Student: The target is an OB-fold domain-containing protein from Bacillaceae: MMIYEYKNKNYLIRPFTGEFENQEVREREISGEGIVYSVTTIYVPPAEFAQESPYTVAIIQLNDAALKVTARMAEPVQIGDTVHFTKFENGAFYFRK

The starting nanobody is: EVQLVESGGGLVQPGGSLRLSCAASGRTSGIDSMAWYRQAPGKGRELVAGITSDGTTGYADSVKGRFTISRDNAKNTLYLQMNSLRPEDTAVYYCVAFVYGRGGEPDVYYPNYQYWGQGTLVTVSS

This is the structural model for those sequences.
């Protein structure tokens, strides 16, 4: 899982800083392991995305960075569960137990 | 979720001008930075211009001095003024919005960190 550091902040998406290829943006690879911080279930999504309903969304505290990430879960989870990054797709982070 | 709709593309002669618009709707309060990307036939998507929430702008070298990005935060609308158009500017232009989780807790209502429009075609040909 790739993360980005700029001006002492960590980002999940490369930040746009006003300069293309800004040398002050540092890339770092992390394990993508984390702990479920909060969880909710989406029962009624927007009609355009109804094929994914119901689904679980969680906030994940990453183990290797001071970052929380909003993630789509492959399965129901509980606060405190250990979870792993699987992919970034269509602008969303996916995790599983 | 955020929805982005581009408009303003079309056919224009070399040396002409076009103004692209991108209207954002839905849960727009989480949008931080916005950008224009383009994709020419048979090529990958490339970043053209971007603007931060505080108004800092950046441009690809190929468009510097010809294109101007601007943003109306009250209307949640992104613009690209394209002047002195060249045949190599022919592409599908995409609006993109970035959600970085600005200074606060991540939001379960913003599960996506990037949102893309459907694109608008710009053709520069005599």
């Amino acid at each position: 899982m790739m993360i980005y550091e700029y001006k002492n902040k960590n980002y999940l998406i490369r930040p746009f800083t006003g300069e293309f290829e800004n040398q002050e943006v540092r890339e770092r690879e992390i394990s993508g392991e984390g702990i479920v911080y909060s969880v909710t279930t989406i029962y009624v999504p927007p009609a355009e995305f109804a094929q994914e309903s119901p689904y679980t969304v969680a906030i994940i505290q990453l183990n290797d960075a001071a970052l929380k990430v909003t993630a789509r879960m492959a399965e129901p989870v509980q606060i405190g569960d250990t979870v792993h990054f699987t992919k970034f797709e269509n602008g969303a982070f996916y995790f599983r137990k | 979720e955020v929805q982005l709709v581009e408009s303003g593309g079309g056919l224009v002669q070399p040396g002409g001008s076009l103004r692209l618009s991108c209207a954002a709707s839905g849960r727009t309060s989480g949008i931080d930075s916005m950008a224009w990307y383009r994709q020419a036939p048979g090529k990958g998507r490339e970043l053209v211009a971007g603007i931060t929430s505080d108004g800092t702008t950046g441009y690809a070298d190929s468009v510097k001095g010809r294109f101007t990005i601007s943003r109306d935060n009250a209307k949640n609308t992104l613009y690209l003024q394209m002047n002195s158009l060249r045949p190599e500017d022919t592409a599908v232009y995409y609006c993109v919005a970035f959600v970085y989780g600005r200074g606060g807790e991540p939001d379960v209502y913003y599960p996506n960190y990037q949102y893309w429009g459907q694109g608008t075609l710009v053709t520069v040909s005599s």

How does it sit?

Tutor: Mostly through CDR3. Numbering each chain sequentially, its Tyr113 nestles among target Leu12, Ile13, Thr70 and Phe93, Pro106 and Val108 cover target Ile59, and Glu105 forms a salt bridge with target Lys68. CDR2 meets target Phe16, while framework Leu47 and Ala60 meet target Phe20. All structures and binding changes here are computed, not measured.

Student: What does the binder edit Tyr113Thr do?

Tutor: Besides packing, Tyr113 hydrogen-bonds to the target backbone at Thr70 and Gly91. The variant is predicted to bind worse, with no reliable pose. Threonine is probably too short to fill the ring's space.

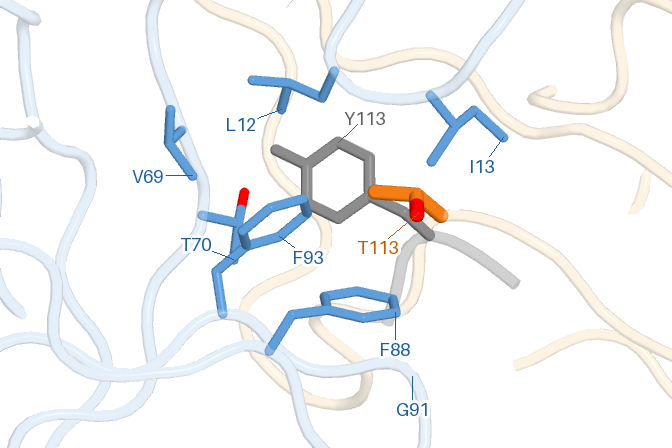
Tyr113Thr near target Leu12, Ile13 and Phe93, with the old side chain gray, the new orange and target residues blue. Here and below, any dashes link polar atoms that lie close in one sampled model; the description keeps to bonds found in a majority of the models.

Student: And Asn112Val, next door?

Tutor: Asn112 hydrogen-bonds to target Asn90's backbone and rests against Gly91. This version is predicted to bind worse. Its placement is uncertain, perhaps because valine's side chain cannot make that bond.

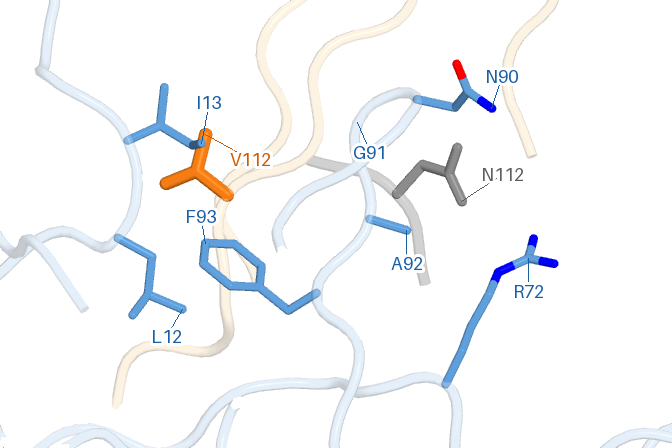
Asn112Val overlaid on the earlier pose, near target Asn90 and Gly91.

Student: What about Pro111Trp?

Tutor: This CDR3 proline grazes target Thr70, Arg72, Gly91 and Ala92. With tryptophan, the nanobody is predicted to bind worse. No clear pose emerges; the loop may need proline's rigidity.

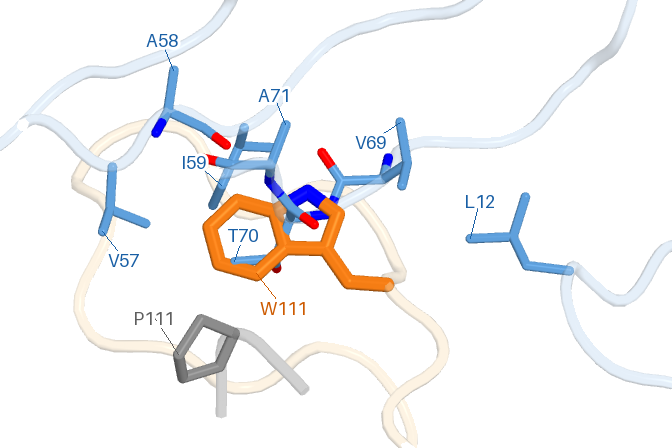
Pro111Trp on the earlier pose, near target Val57 and Thr70.

Student: And Pro111Leu?

Tutor: Replacing the same lightly touching proline, it is predicted to bind worse, again without a dependable pose. That suggests tryptophan's size is not the whole problem.

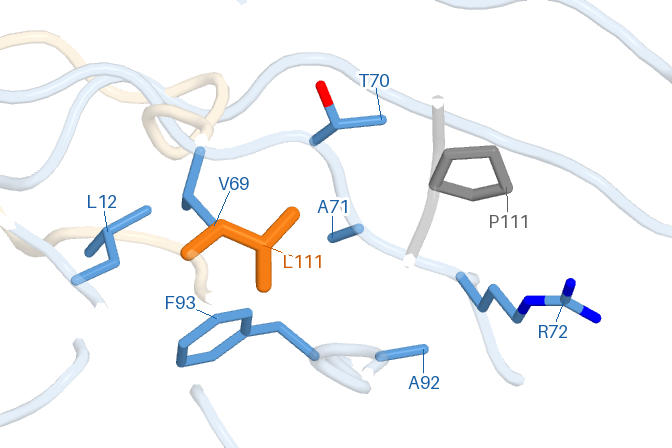
Pro111Leu on the earlier pose, near target Thr70 and Arg72.

Student: How does Arg102Ala fare?

Tutor: Arg102, in CDR3, has no lasting target contact. The variant is predicted to bind better and becomes the working design. Alanine brushes target Tyr11; shedding a long, charged side chain may let the loop settle.

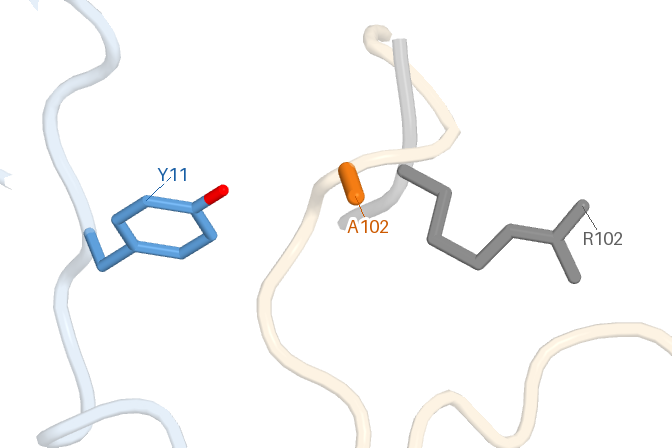
Arg102Ala beside target Tyr11.

Student: What about Thr56Gln + Val108Arg?

Tutor: CDR2's Thr56 skims target Phe16, Thr17 and Gly18, while Val108 lies against Ile59. The pair is predicted to bind far worse and cannot be placed confidently. Arginine may suit that nonpolar patch poorly, though neither edit is isolated.

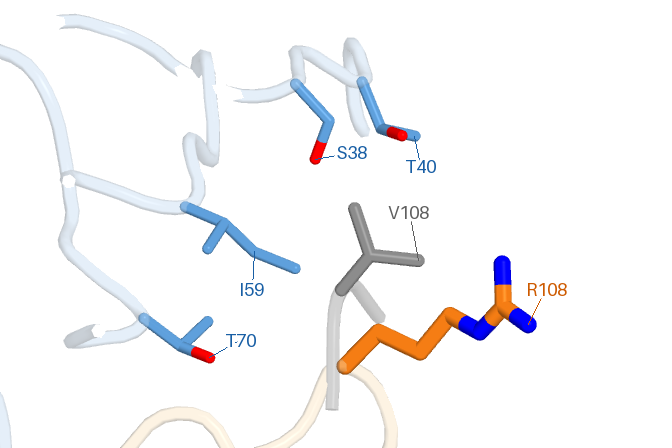
Val108Arg on the earlier pose, near target Thr40 and Ile59.

Student: And Ser33Phe + Pro111Lys?

Tutor: CDR1's Ser33 just reaches target Phe16, and Pro111 now presses on Val57, Thr70 and Arg72. This combination is predicted to bind far worse, with no settled pose. Losing proline may again matter, but so might the added phenylalanine.

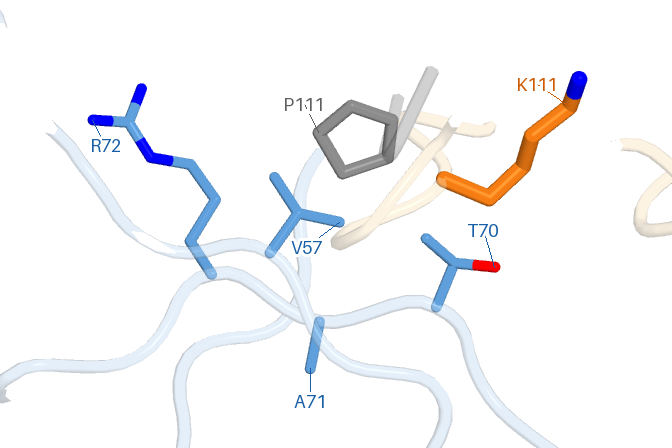
Pro111Lys on the earlier pose, near target Val57, Thr70 and Arg72.

Student: What happens with Asn112Leu?

Tutor: Asn112 still contacts target Asn90 and Gly91. The leucine variant is predicted to bind far worse. Its pose is unresolved; like valine, leucine lacks the amide that seems to secure this spot.

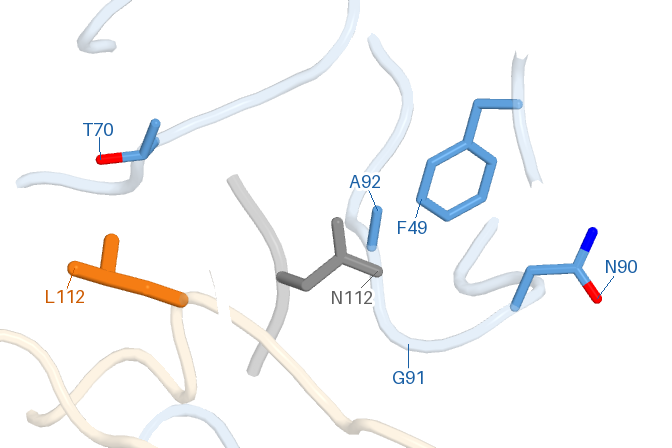
Asn112Leu on the earlier pose, near target Asn90 and Gly91.

Student: And Tyr100Ile + Pro106Asp, both in CDR3?

Tutor: Tyr100 lies against target Tyr11, Ile13 and Pro15 and hydrogen-bonds to Phe16's backbone; Pro106 contacts Ile59 and Lys68. The result is predicted to bind worse. In a different pose, Ile100 meets target Tyr6 and Asp106 grazes Lys9. Either edit could be responsible.

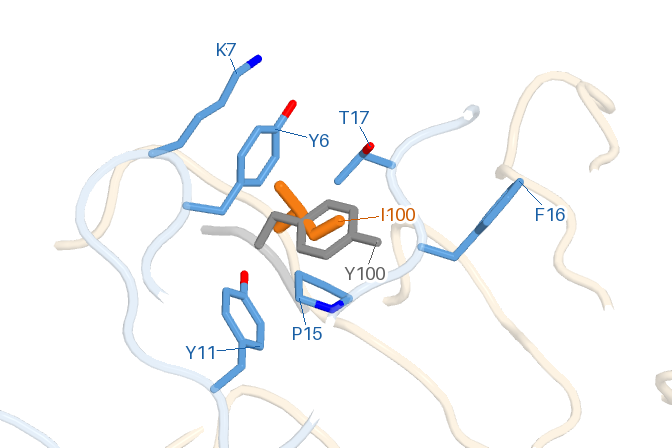
Tyr100Ile near target Tyr6 and Tyr11, with the old binder overlaid on the new pose.

Student: What about Thr52Ile?

Tutor: Thr52, in CDR2, sits against target Phe16 and Thr17. With isoleucine, the design is predicted to bind far worse and has no trustworthy pose. The site may need something small or polar.

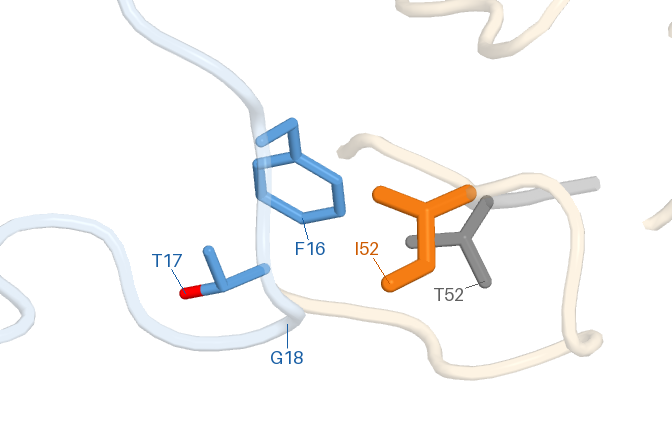
Thr52Ile on the earlier pose, near target Phe16 and Thr17.

Student: And Asp107Thr + Asn112Ile?

Tutor: In CDR3, Asp107's backbone hydrogen-bonds to target Thr70, and Asn112 bonds to Asn90. This pair is predicted to bind far worse, without a convincing placement. That fits the other Asn112 replacements, though Asp107Thr may contribute.

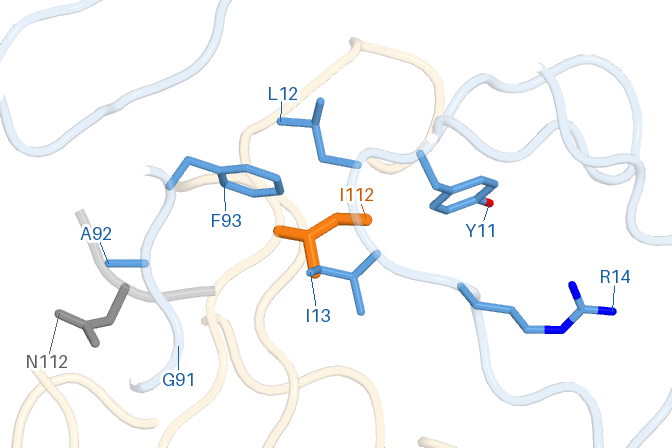
Asn112Ile on the earlier pose, near target Gly91 and Ala92.

Student: How about Tyr113Ser?

Tutor: The tyrosine occupies the patch around target Leu12, Ile13 and Phe93. The serine version is predicted to bind worse, its pose uncertain. As with threonine, a hydroxyl apparently cannot stand in for the whole ring.

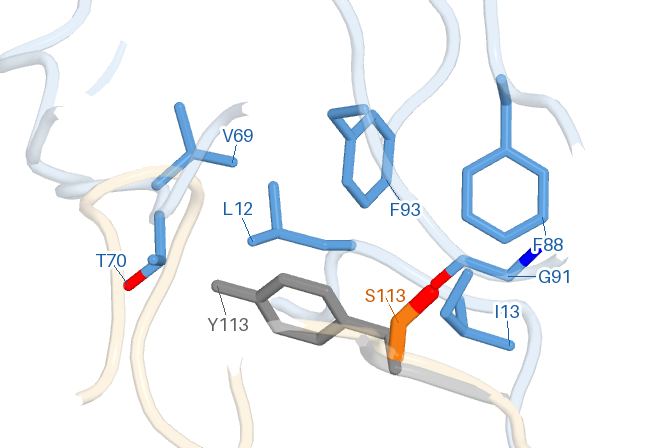
Tyr113Ser near target Leu12, Ile13 and Phe93.

Student: What does Asp107Glu do?

Tutor: Asp107 makes that backbone bond to target Thr70. Despite keeping the charge, the variant is predicted to bind worse. It sits differently, with Glu107 brushing target Lys9. The shorter aspartate may support the loop's shape.

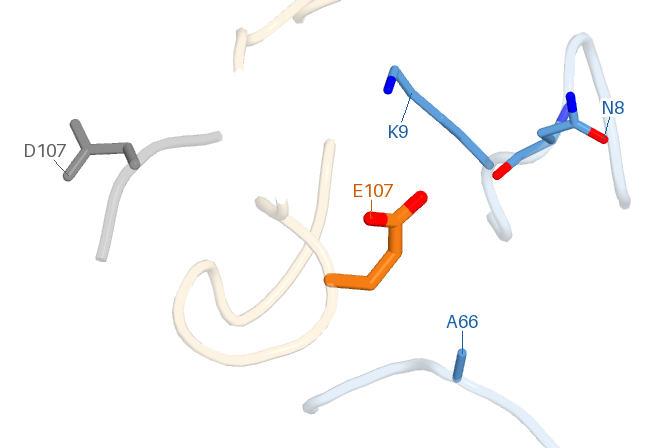
Asp107Glu near target Lys9, with the old binder overlaid on the new pose.

Student: And Tyr100Ile alone?

Tutor: Tyr100 spans target Tyr11, Ile13, Pro15 and Phe16. This variant is predicted to bind worse, though with some doubt. The pose shifts, leaving isoleucine against target Tyr6 and Tyr11, plausibly for want of tyrosine's ring and hydroxyl.

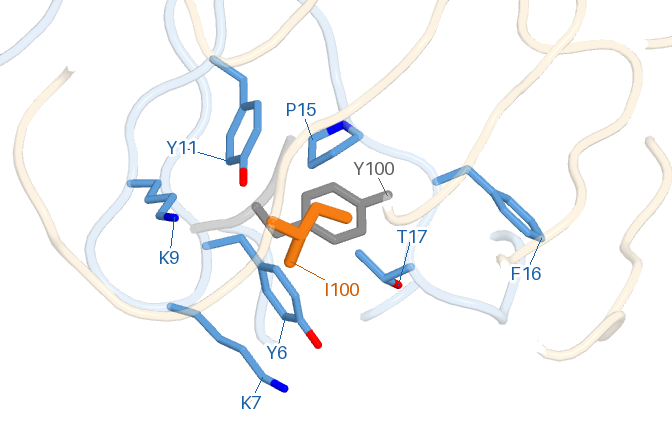
Tyr100Ile near target Tyr6, Tyr11 and Pro15, with the old binder overlaid on the new pose.

Student: What about Val99Arg?

Tutor: CDR3's Val99 makes no consistent target contact. With arginine, the nanobody is predicted to bind better, so the edit joins Arg102Ala in the working design. Arg99 only grazes target Ile13, but neighboring Tyr100 gains backbone-to-backbone hydrogen bonds with target Leu12 and Ile13, plus packing against Phe16. The benefit therefore looks indirect.

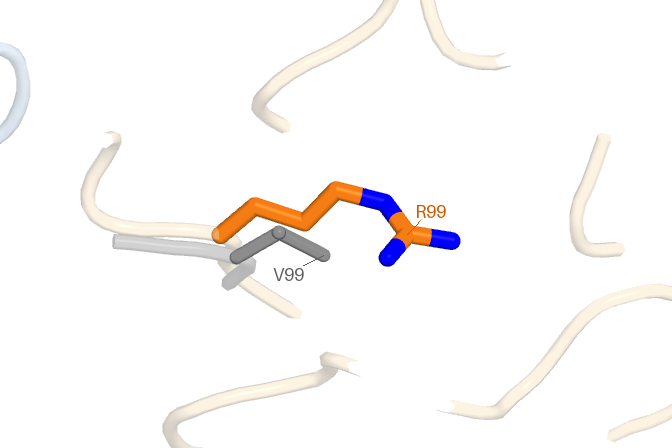
Val99Arg, with no target residue close enough to draw.

Student: And Gly101Thr + Asp107Asn?

Tutor: CDR3's Gly101 lightly touches target Asn10, Tyr11, Leu12 and Leu67, while Asp107 bonds to Thr70. The pair is predicted to bind worse. Thr101 only skims target Leu12, Asn107 has no stable contact, and Tyr100 loses its recent gains. Either edit might distort the loop.

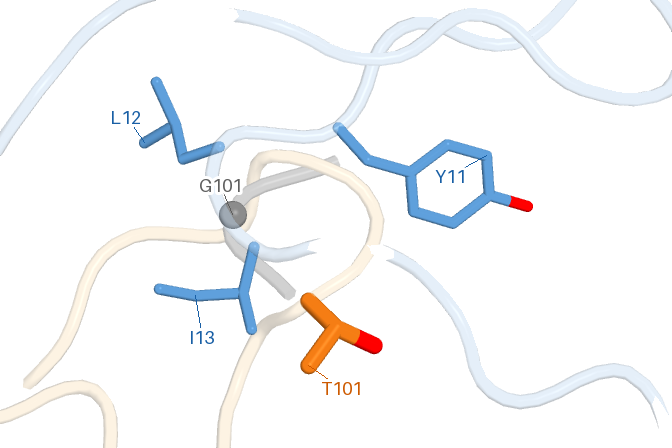
Gly101Thr near target Tyr11, Leu12 and Ile13.

Student: How does Ile51Gln fare?

Tutor: Ile51, in CDR2, has a glancing contact with target Phe16. The variant is predicted to bind worse. Glutamine keeps that touch, while Tyr100 stops packing against Phe16; the contacts don't explain the link.

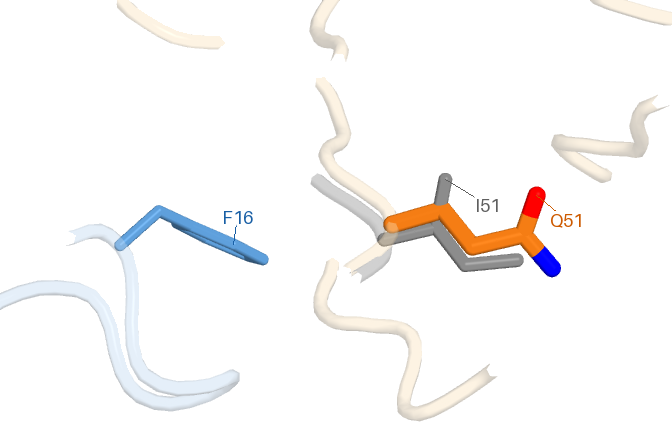
Ile51Gln beside target Phe16.

Student: And Phe98Val + Val108Pro?

Tutor: In the working design's CDR3, Phe98 brushes target Ile13, and Val108 rests on Thr40 and Ile59. This pair is predicted to bind better and is kept. Val98 packs against target Ile13, Pro108's backbone hydrogen-bonds to Thr40, and binder Leu47 gains contact with Phe16. Tyr100 loses its packing on target Ile13, while binder Glu1 leaves target Pro46 and the like-charged Glu48. Valine may fit more snugly, or proline may stiffen the loop; this trial cannot separate them.

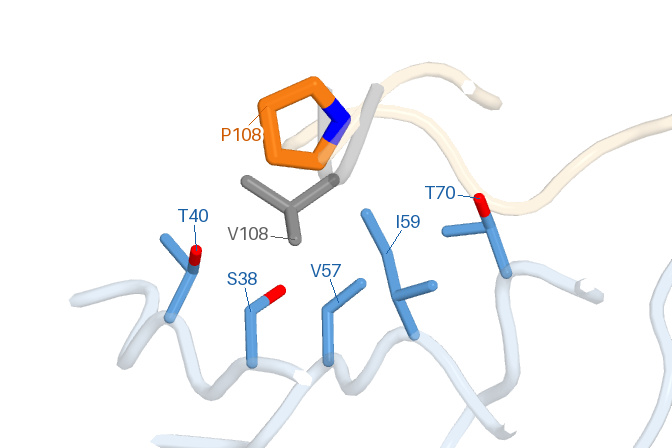
Val108Pro near target Thr40, Val57 and Ile59.

Student: Which design comes out best overall?

Tutor: The one carrying Phe98Val + Val99Arg + Arg102Ala + Val108Pro. It is predicted to bind far better than the start, with a confidently modelled interface: EVQLVESGGGLVQPGGSLRLSCAASGRTSGIDSMAWYRQAPGKGRELVAGITSDGTTGYADSVKGRFTISRDNAKNTLYLQMNSLRPEDTAVYYCVAVRYGAGGEPDPYYPNYQYWGQGTLVTVSS

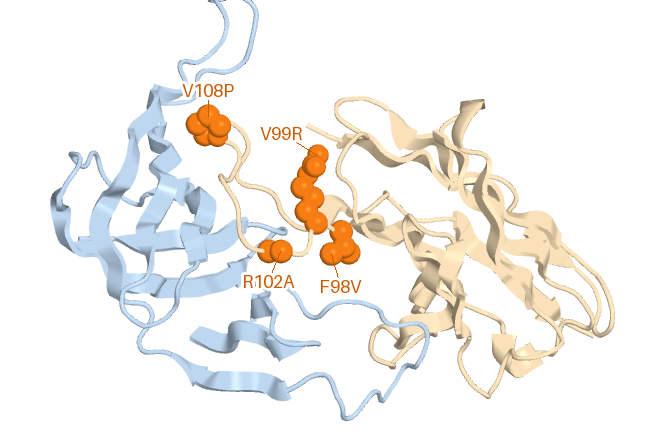
The final complex, target pale blue and binder pale orange, with side chains that differ from the start as orange spheres.

Student: So what does this target want from a binder?

Tutor: The predictions favor a CDR3 that combines nonpolar packing with hydrogen bonds to the target's backbone. That means tyrosine at 113 against target Leu12, Ile13 and Phe93, asparagine at 112 for Asn90, and probably tyrosine at 100 along Tyr11 to Phe16. Binder Pro111 and Asp107 seem to hold the loop's shape, and Glu105 retains its salt bridge to target Lys68. Alanine at 102, arginine at 99, and Val98 together with Pro108 are also favored, as is keeping Ile51 and Thr52 beside target Phe16.

They argue against small polar residues at 113, nonpolar ones at 112, isoleucine at 52, bulky replacements for Pro111, and even lengthening Asp107 to glutamate.